Designing a minibinder against dTDP-4-dehydrorhamnose 3,5-epimerase

The target is bacterial dTDP-4-dehydrorhamnose 3,5-epimerase.

Target sequence: MLDGLIITHLKQISHPKGNIFHAMKSSDVGYSGFGEAYFSEVYFGEVKGWKKHTKMVLNLVVPVGKIKFVVYDDRTESSTYGQFYQTELSADNYCRLTVPQGVWLAFQGTGELRNLLLNLASIPHDPNESEVKSLNDIKFEW

Starting binder sequence: NEEDRKRLKRLKKKLRRARKVRRRVQKYLRRTRRKIREAGGSANGKALKAQAKRLEAMLRAVRRYISKLKRQIKKLN

Computed backbone of the complex, before any changes:
């Protein structure tokens, strides 16, 4: 596991009118304040990224479809410097991925129809705290 | 070598799955276009046209991925 990266199993509660998918409580591990929440969609095979946040902590949940997340750690002080971590989240592997500041994130749609993530972000959008790299700048076999 | 054989096996599996996804998206698009023709310009037809545009985008995405996988496989041959 990369330094500061957290995976938290989430509850799905059966209900005859439709199930309840827990996302996050303010008391949960990985919560560091609320700035904004948004959904991001990614079609099958498409990859979004790489993106690094220097202030925002991400809390990512996949309620619809399947999304493979890949995190790359290039923090020079990290005990996991130079390592990749990957996980595929879905309703069948229902977890929250907490992404610390300073690491690179990319993700690929792996469900055949709609793939939708929710980001419960610790701060509102701020273009001055994020960096981007093209997919070819960090080698990963998608 | 053995690493290339493992990588080729993984890529071929991804390609088979991607081709299956392409076929399903194509099927949904055909069904949606038929419904658009049957709706004849009604308000329901506008929503169906939006659905078709989304399916067309999904089809372009899976075709791009298939092309990438084919190129990666070719490099190992």
């Amino acid at each position: 596991m990369l330094d500061g990266l957290i995976i938290t199993h989430l509850k799905q509660i059966s209900h005859p009118k439709g199930n309840i998918f827990h996302a996050m409580k303010s008391s949960d591990v990985g919560y560091s304040g609320f700035g904004e929440a948004y959904f991001s969609e990614v079609y099958f095979g498409e990859v979004k990224g790489w993106k690094k946040h220097t202030k925002m902590v991400l809390n990512l949940v996949v309620p619809v479809g399947k999304i493979k997340f890949v995190v790359y750690d290039d923090r020079t002080e990290s005990s996991t410097y130079g390592q990749f971590y990957q996980t595929e989240l879905s309703a069948d592997n229902y977890c929250r991925l907490t992404v610390p500041q300073g690491v690179w994130l990319a993700f690929q749609g792996t469900g055949e129809l709609r793939n939708l993530l929710l980001n419960l972000a610790s701060i509102p959008h701020d273009p001055n705290e994020s960096e981007v790299k093209s997919l070819n700048d960090i080698k990963f076999e998608w | 070598n053995e690493e290339d054989r493992k990588r080729l096996k993984r890529l071929k599996k991804k390609l088979r799955r991607a081709r299956k996804v392409r076929r399903r998206v194509q099927k949904y698009l055909r069904r949606t276009r038929r419904k658009i023709r049957e709706a004849g310009g009604s308000a329901n037809g506008k929503a169906l046209k939006a659905q078709a545009k989304r399916l067309e985008a999904m089809l372009r995405a899976v075709r791009r991925y298939i092309s990438k996988l084919k190129r990666q496989i070719k490099k190992l041959n």

All structures and changes in binding described here are computer predictions, not laboratory measurements.

1. Q: What do the swaps A18M and Y65N do to the starting binder?

A: Predicted binding is far weaker, and the variant cannot be placed reliably on the target. Originally, binder Ala18 on helix 1 and Tyr65 on helix 2 both rest against target Phe44. Tyr65 also touches the target's Gly45 and hydrogen-bonds to its Trp142 backbone. Crowding by methionine, loss of the aromatic ring, or both could be responsible.

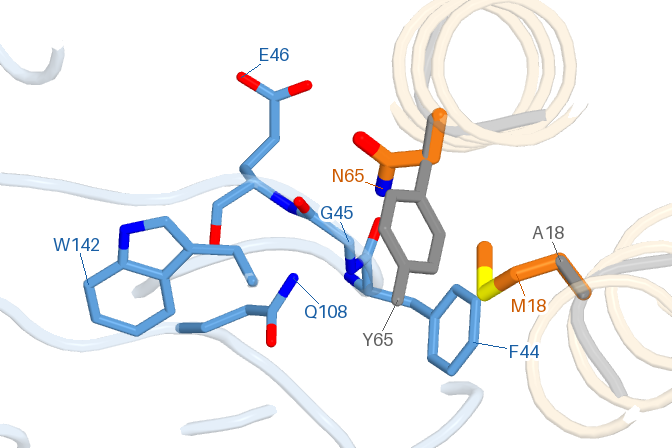
Y65N and A18M overlaid on the earlier pose, with old side chains gray, new ones orange, and target residues including Phe44, Gly45 and Trp142 blue. The close-ups each come from a single predicted structure, whose polar contacts are dashed; some don't hold up in repeat predictions, and the text doesn't count them.

2. Q: How does R64E, a charge reversal on helix 2, fare?

A: It underperforms the starting design in silico. Binder Arg64 forms a salt bridge with target Glu46, whereas glutamate puts two negative charges side by side, and their repulsion probably adds to the cost. Binder Arg17 also loses its packing against target Phe44.

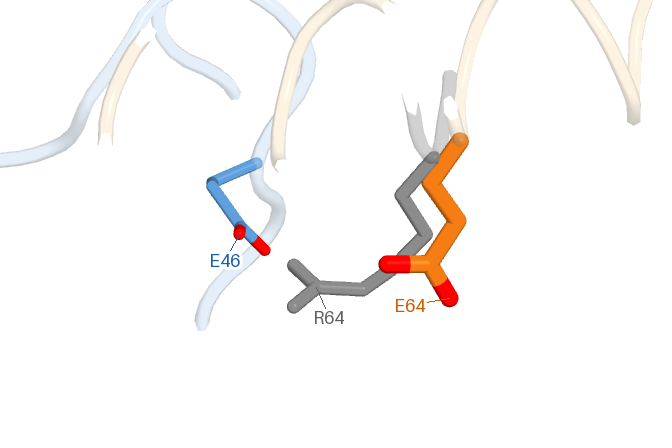
R64E beside target Glu46.

3. Q: What if R64Q is paired with A61R, one turn away?

A: The pair is strongly disfavored by the calculation, which finds no dependable binding pose. In the running best, binder Ala61 sits against target Tyr43 and Glu46. Arginine may be too bulky there, while neutral glutamine at 64 cannot form the salt bridge to Glu46.

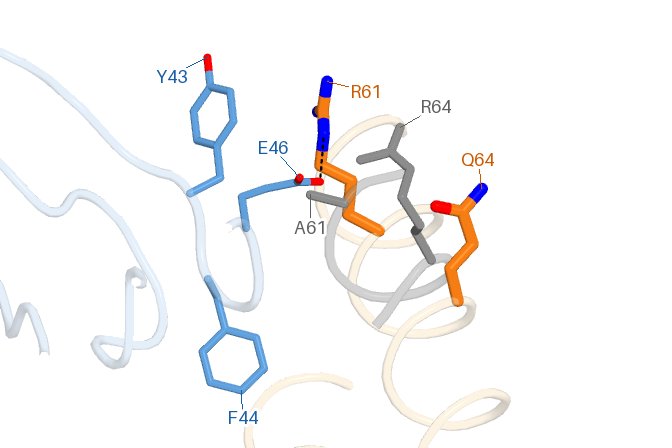
A61R and R64Q with target Tyr43, Phe44 and Glu46.

4. Q: What follows from R17K and V21M on helix 1?

A: The predicted effect is strongly negative, leaving the binder's placement uncertain. Binder Arg17 lies against target Phe44 and hydrogen-bonds to the target's Thr110 backbone, while binder Val21 touches target Phe44 and Glu112. Lysine keeps the charge and methionine the nonpolar character, so shape or hydrogen-bond geometry may matter at one or both sites.

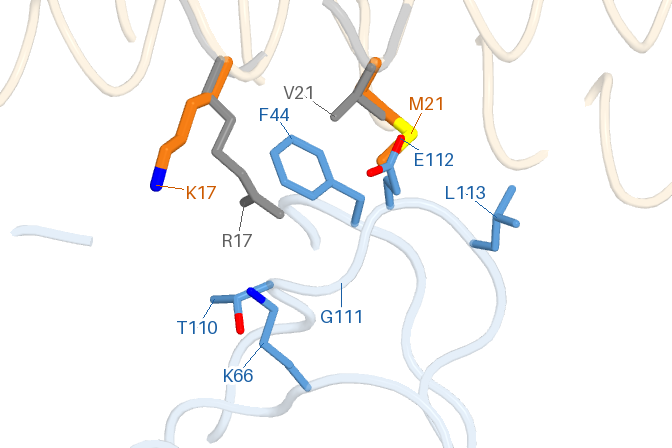
R17K and V21M laid onto the earlier pose, near target Phe44, Thr110 and Glu112.

5. Q: What happens when R7N and R64M neutralize an arginine on each helix?

A: The variant underperforms by a wide margin in silico, and no convincing complex emerges. Binder Arg7 and Arg64 form salt bridges with target Glu141 and Glu46, respectively. Neither replacement can offset an acid's charge, a plausible explanation, though each swap's share is unknown.

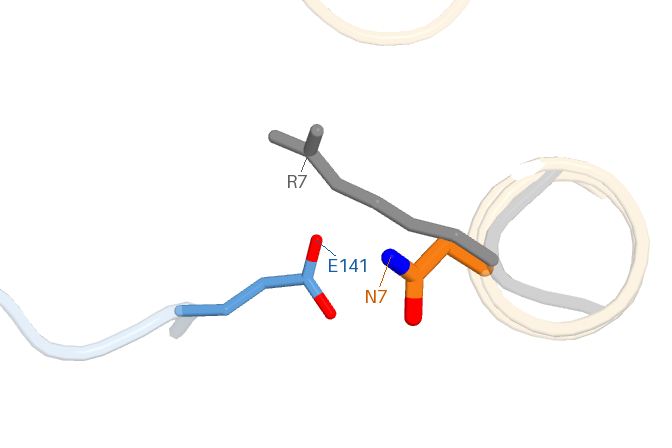
R7N superimposed on the earlier pose beside target Glu141.

6. Q: How does the design respond to R17L and R24P on helix 1?

A: Predicted binding is weaker. Binder Leu17 keeps neither of the arginine's contacts with target Phe44 and Thr110. Binder Pro24 only grazes target Glu112, where Arg24 supplies packing and a salt bridge, and proline may also distort the helix. New packing between binder Tyr65 and target Trp142 apparently does not compensate.

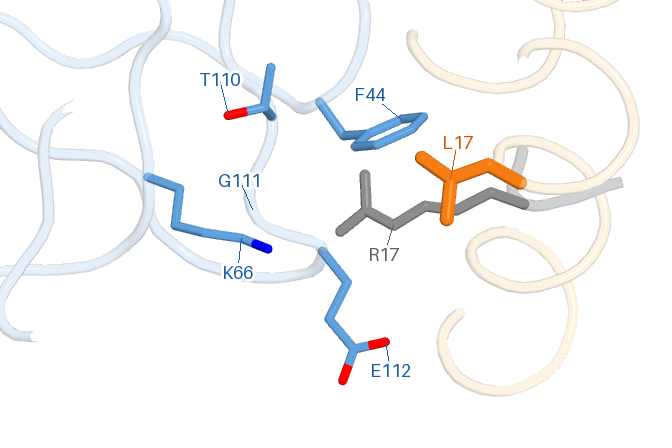
R17L near target Phe44, Lys66 and Thr110.

7. Q: What is the combined effect of R17N, V21I, R54K and R64H?

A: It is computed to be highly unfavorable. Binder Ile21 still touches target Phe44 and Glu112, binder Lys54 preserves the salt bridge to target Glu41, and binder Leu11 gains packing against target Glu141. However, the shorter Asn17 and His64 of the binder scarcely reach target Phe44 and Glu46, respectively, making them the likelier causes. The starting design remains the running best.

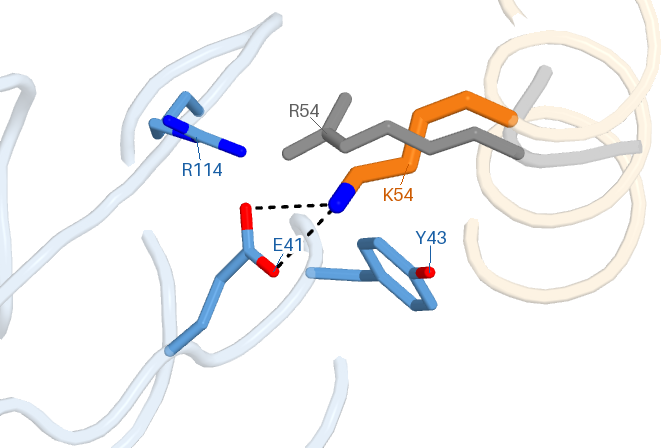
R54K with target Glu41, Tyr43 and Arg114.

8. Q: What do the neighboring swaps A57H and M58I do on helix 2?

A: Together they outperform the start in silico and become the running best. Before and after, both binder positions touch target Tyr43, and 58 also meets target Leu113. Elsewhere, binder Lys14 gains a salt bridge and a backbone hydrogen bond with target Glu141, and binder Arg54 gains a hydrogen bond to the target's Leu113 backbone. The pair may subtly reseat the binder, but neither swap can be credited alone.

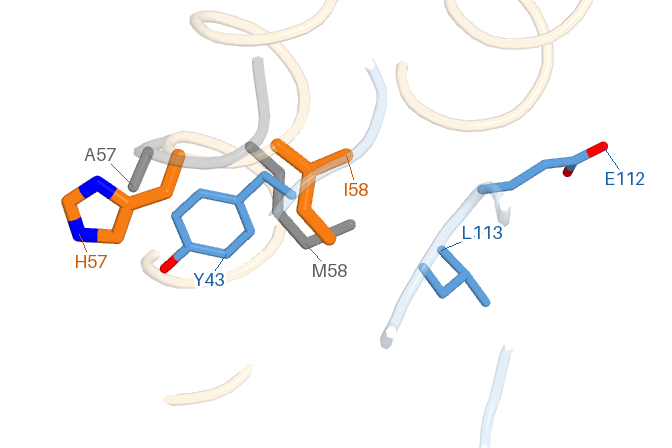
M58I and A57H near target Tyr43, Glu112 and Leu113.

9. Q: What happens when I58R introduces a charge at one of those sites?

A: The swap is disfavored by the calculation. Binder Arg58 retains the packing against target Tyr43 and Leu113 and adds a hydrogen bond to the target's Glu112 backbone. Yet the bonds that binder Lys14 and Arg54 gain in trial 8 disappear, suggesting that a local gain can cost more elsewhere.

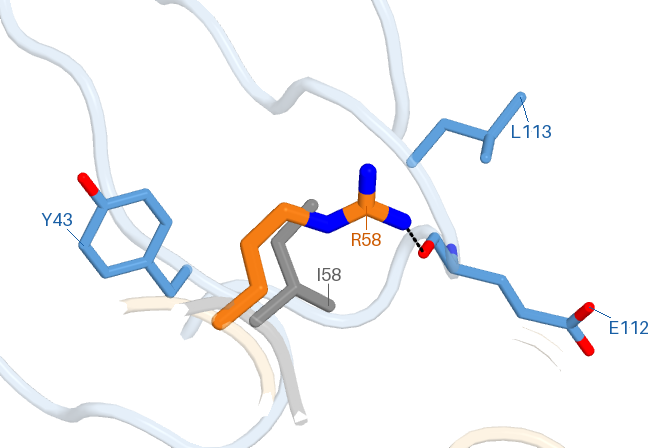
I58R among target Tyr43, Glu112 and Leu113.

10. Q: How do two acids on helix 2, R54E and I58D, fare?

A: Predicted binding is much weaker, with no trustworthy pose. Binder Arg54 pairs with target Glu41, which glutamate cannot do, and binder Ile58 lies against target Tyr43 and Leu113. A short, charged aspartate is probably costly against those largely nonpolar side chains, although this trial cannot separate the swaps.

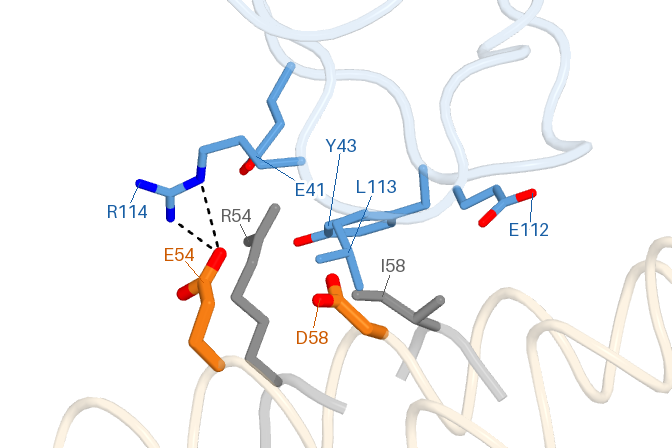
R54E and I58D with target Glu41, Tyr43, Leu113 and Arg114.

11. Q: What comes of L11F and Y28V on helix 1 with R64L and Y65F on helix 2?

A: The set is computed to be very unfavorable, and its docking is unresolved. In the running best, binder Leu11 grazes target Glu141, and binder Tyr28 rests on target Leu113. The swaps enlarge the former and shrink the latter, while removing the hydroxyl of binder Tyr65 and the charge facing target Glu46. Any of these could contribute.

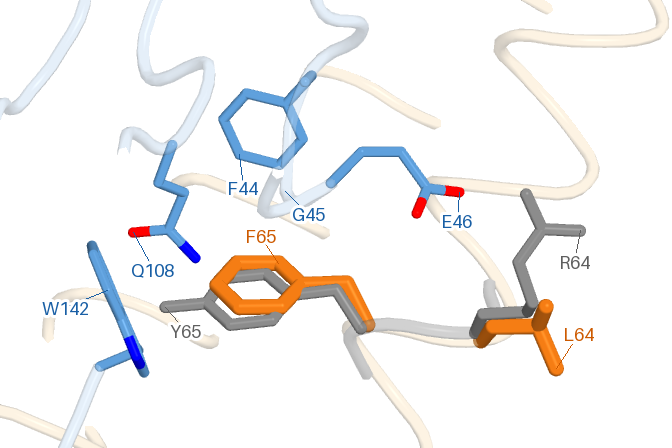
Y65F and R64L near target Phe44, Gly45, Glu46 and Trp142.

12. Q: What does A18L do on its own?

A: Its predicted effect is large and negative, and the binder has no reliable placement. Binder Ala18 already reaches target Phe44 with just a methyl group, so leucine probably does not fit. The methionine in trial 1 is consistent with that reading.

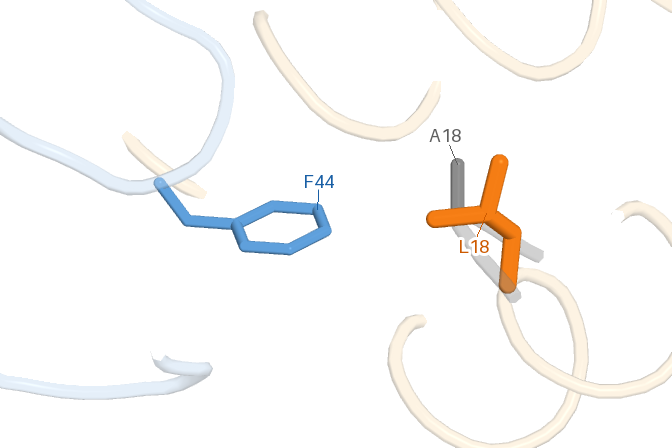
A18L next to target Phe44.

13. Q: How do V21L, R24N, Y28L and K68Y compare with the running best?

A: They underperform it in silico. Binder Leu21 keeps valine's partners, but Asn24 and Leu28 lose hold of target Glu112 and Leu113. Binder Ala18 and Ile58 lose packing against target Phe44 and Leu113, and binder Lys14 loses its hydrogen bond to the target's Glu141 backbone. These losses seem to outweigh the gains: binder Tyr68 packs against and hydrogen-bonds to target Trp142, which lysine only brushes, and binder Arg17 forms a salt bridge with target Glu112.

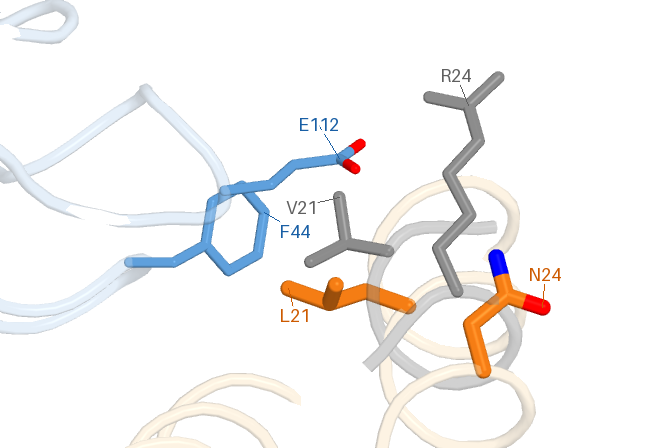
V21L and R24N beside target Phe44 and Glu112.

14. Q: What results from combining R24P, Y28Q, R54K and A61I?

A: The combination is heavily disfavored by the calculation, and its pose is too uncertain to interpret. Proline removes the binder's Arg24 charge opposite target Glu112, glutamine replaces the ring on target Leu113, and lysine shortens the partner of target Glu41. Isoleucine may crowd target Tyr43 and Glu46, as arginine may in trial 3, but no single cause is isolated.

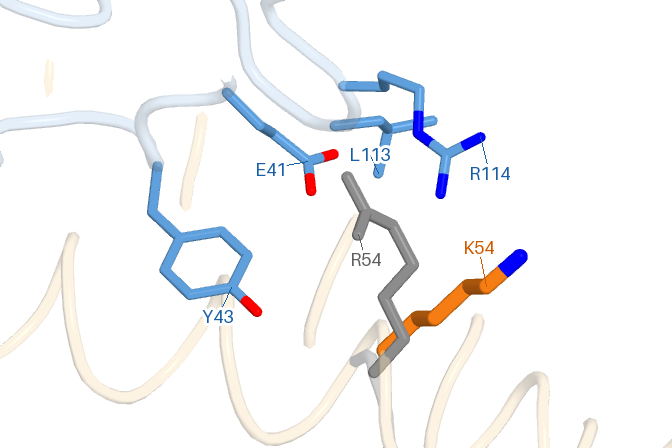
R54K laid onto the earlier pose, with target Glu41, Tyr43, Leu113 and Arg114.

15. Q: What does H57L do on helix 2?

A: Predicted binding is about the same, and the running best keeps histidine. Binder Leu57 rests on target Tyr43 as His57 does, suggesting that a ring is not essential here. Binder Arg7 loses packing against target Glu141, and binder Arg54 its hydrogen bond to target Leu113, at little apparent cost.

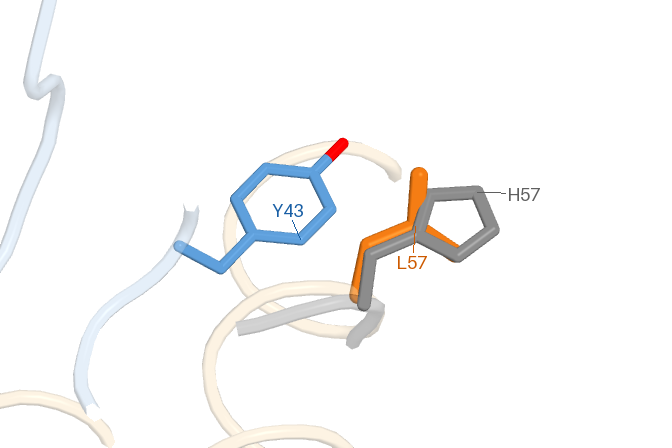
H57L against target Tyr43.

16. Q: How does Y28R on helix 1 fare?

A: It is favored by the calculation and joins the running best. Binder Arg28 lies against target Leu113, just as tyrosine does, so the contacts do not explain the gain. Arginine's long stem can provide packing, and its charge may suit the nearby target Glu112.

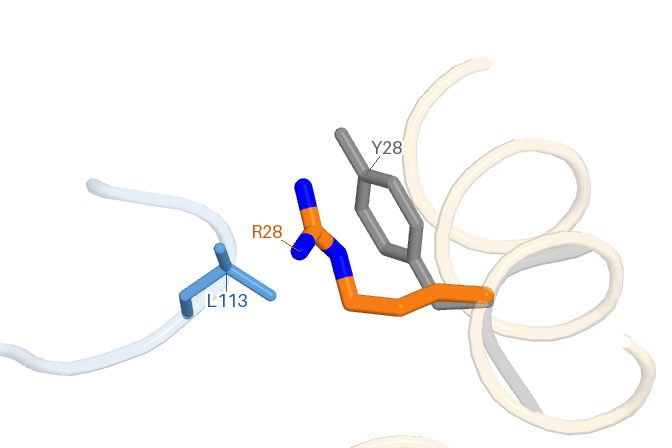
Y28R beside target Leu113.

17. Q: What happens with R23S and V25N on helix 1 plus R54E and K68R on helix 2?

A: The predicted effect is positive, and all four swaps are carried forward. Binder Asn25 hydrogen-bonds to the backbone of target Glu112, which valine hardly reaches. Binder Arg68 bonds to the target's Gly45 backbone, whereas lysine merely brushes target Trp142. Binder Glu54 gives up arginine's contacts with target Glu41, Leu113 and Arg114 for a hydrogen bond to target Tyr43, despite the like charge of Glu41 nearby. Binder position 23 makes no lasting contact either way. The new hydrogen bonds may explain the gain, but the credit belongs to the set.

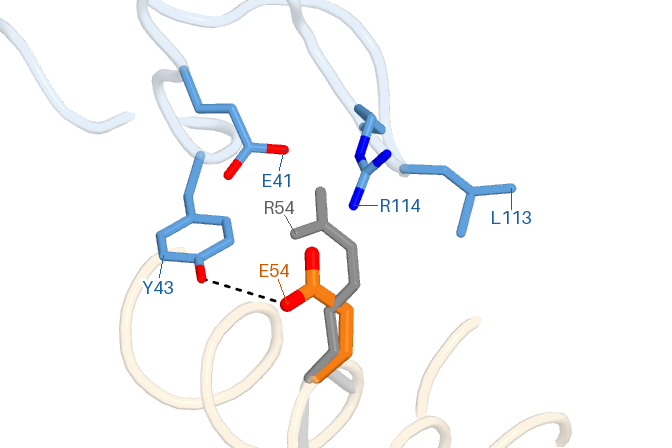
R54E among target Glu41, Tyr43, Leu113 and Arg114.

18. Q: What if E54M replaces that acid with a neutral side chain?

A: The swap is computed to be roughly neutral, so binder Glu54 stays. Methionine avoids the like charge of target Glu41 and leans on target Arg114, but forfeits the hydrogen bond to target Tyr43. Binder Arg24 also loses packing against target Glu112. These changes may cancel out.

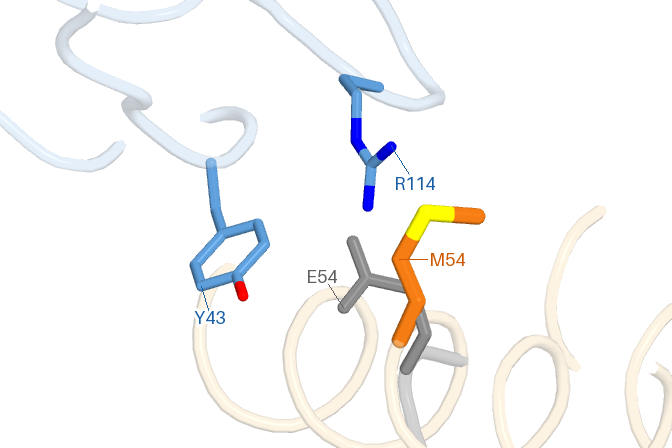
E54M with target Tyr43 and Arg114.

19. Q: What is the effect of R17Y, R24N, R28H and R64H together?

A: Predicted binding is far weaker. Binder Tyr17 stays on target Phe44 but trades the hydrogen bond to target Thr110 for one to target Glu112. In the running best, binder Arg24 and Arg28 both form salt bridges with Glu112; Asn24 offers only a hydrogen bond, and His28 loses steady contact. Binder His64 barely reaches target Glu46. The lost charge pairing is a likely cause.

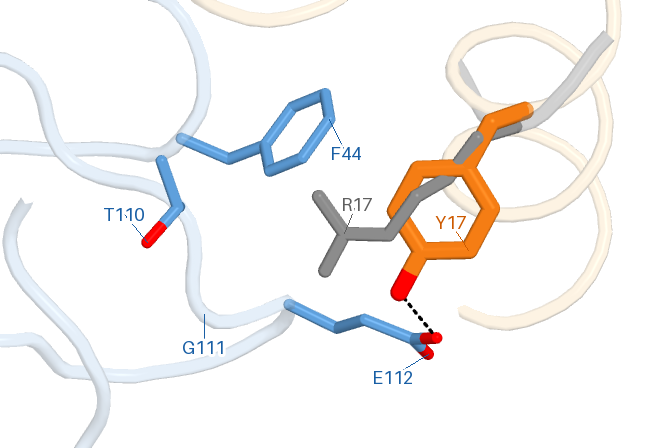
R17Y near target Phe44, Thr110 and Glu112.

The best design overall comes from trial 17. It carries R23S, V25N, Y28R, R54E, A57H, M58I and K68R, has a confidently modelled interface, and far outperforms the start in silico.

Final binder sequence: NEEDRKRLKRLKKKLRRARKVRSRNQKRLRRTRRKIREAGGSANGKALKAQAKELEHILRAVRRYISRLKRQIKKLN

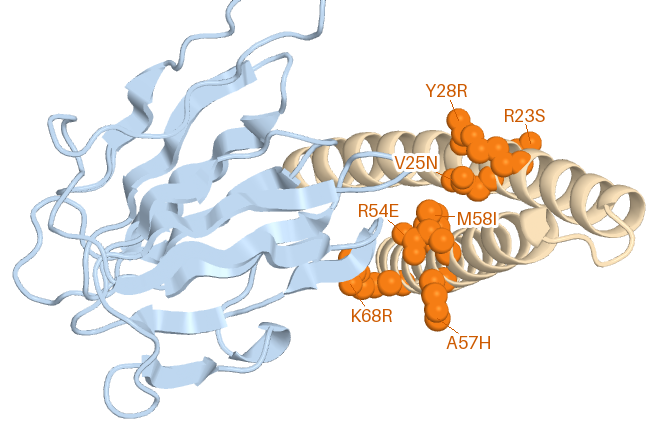
The whole final complex, with the target pale blue, the binder pale orange, and side chains that differ from the start as orange spheres.

The predictions favor a binder that fits closely around target Tyr43, Phe44 and Leu113. Binder Arg17, Ala18, Val21, Val62 and Tyr65 surround Phe44, while binder His57, Ile58 and Ala61 cover Tyr43, with Ile58 also reaching Leu113. A small side chain is favored at 18 and probably at 61. Histidine and leucine serve about equally at 57, and isoleucine is preferred to a charged residue at 58. Support for keeping arginine at 17, valine at 21 and tyrosine at 65 comes only from combined swaps.

Around this core, the predictions favor positive charges facing the target's acids: binder Arg7, Arg10 and Lys14 at target Glu141, binder Arg24 and Arg28 at target Glu112, and binder Arg64 at target Glu46. Binder position 54 is more permissive, accepting glutamate or methionine near target Glu41. Hydrogen-bond donors at binder positions 25 and 68 reach the target's backbone and belong to a favored set. The changes to avoid, by these calculations, are added bulk at 18, charge at 58, an acid at 64, and combinations that strip away the arginines facing target Glu46 and Glu112.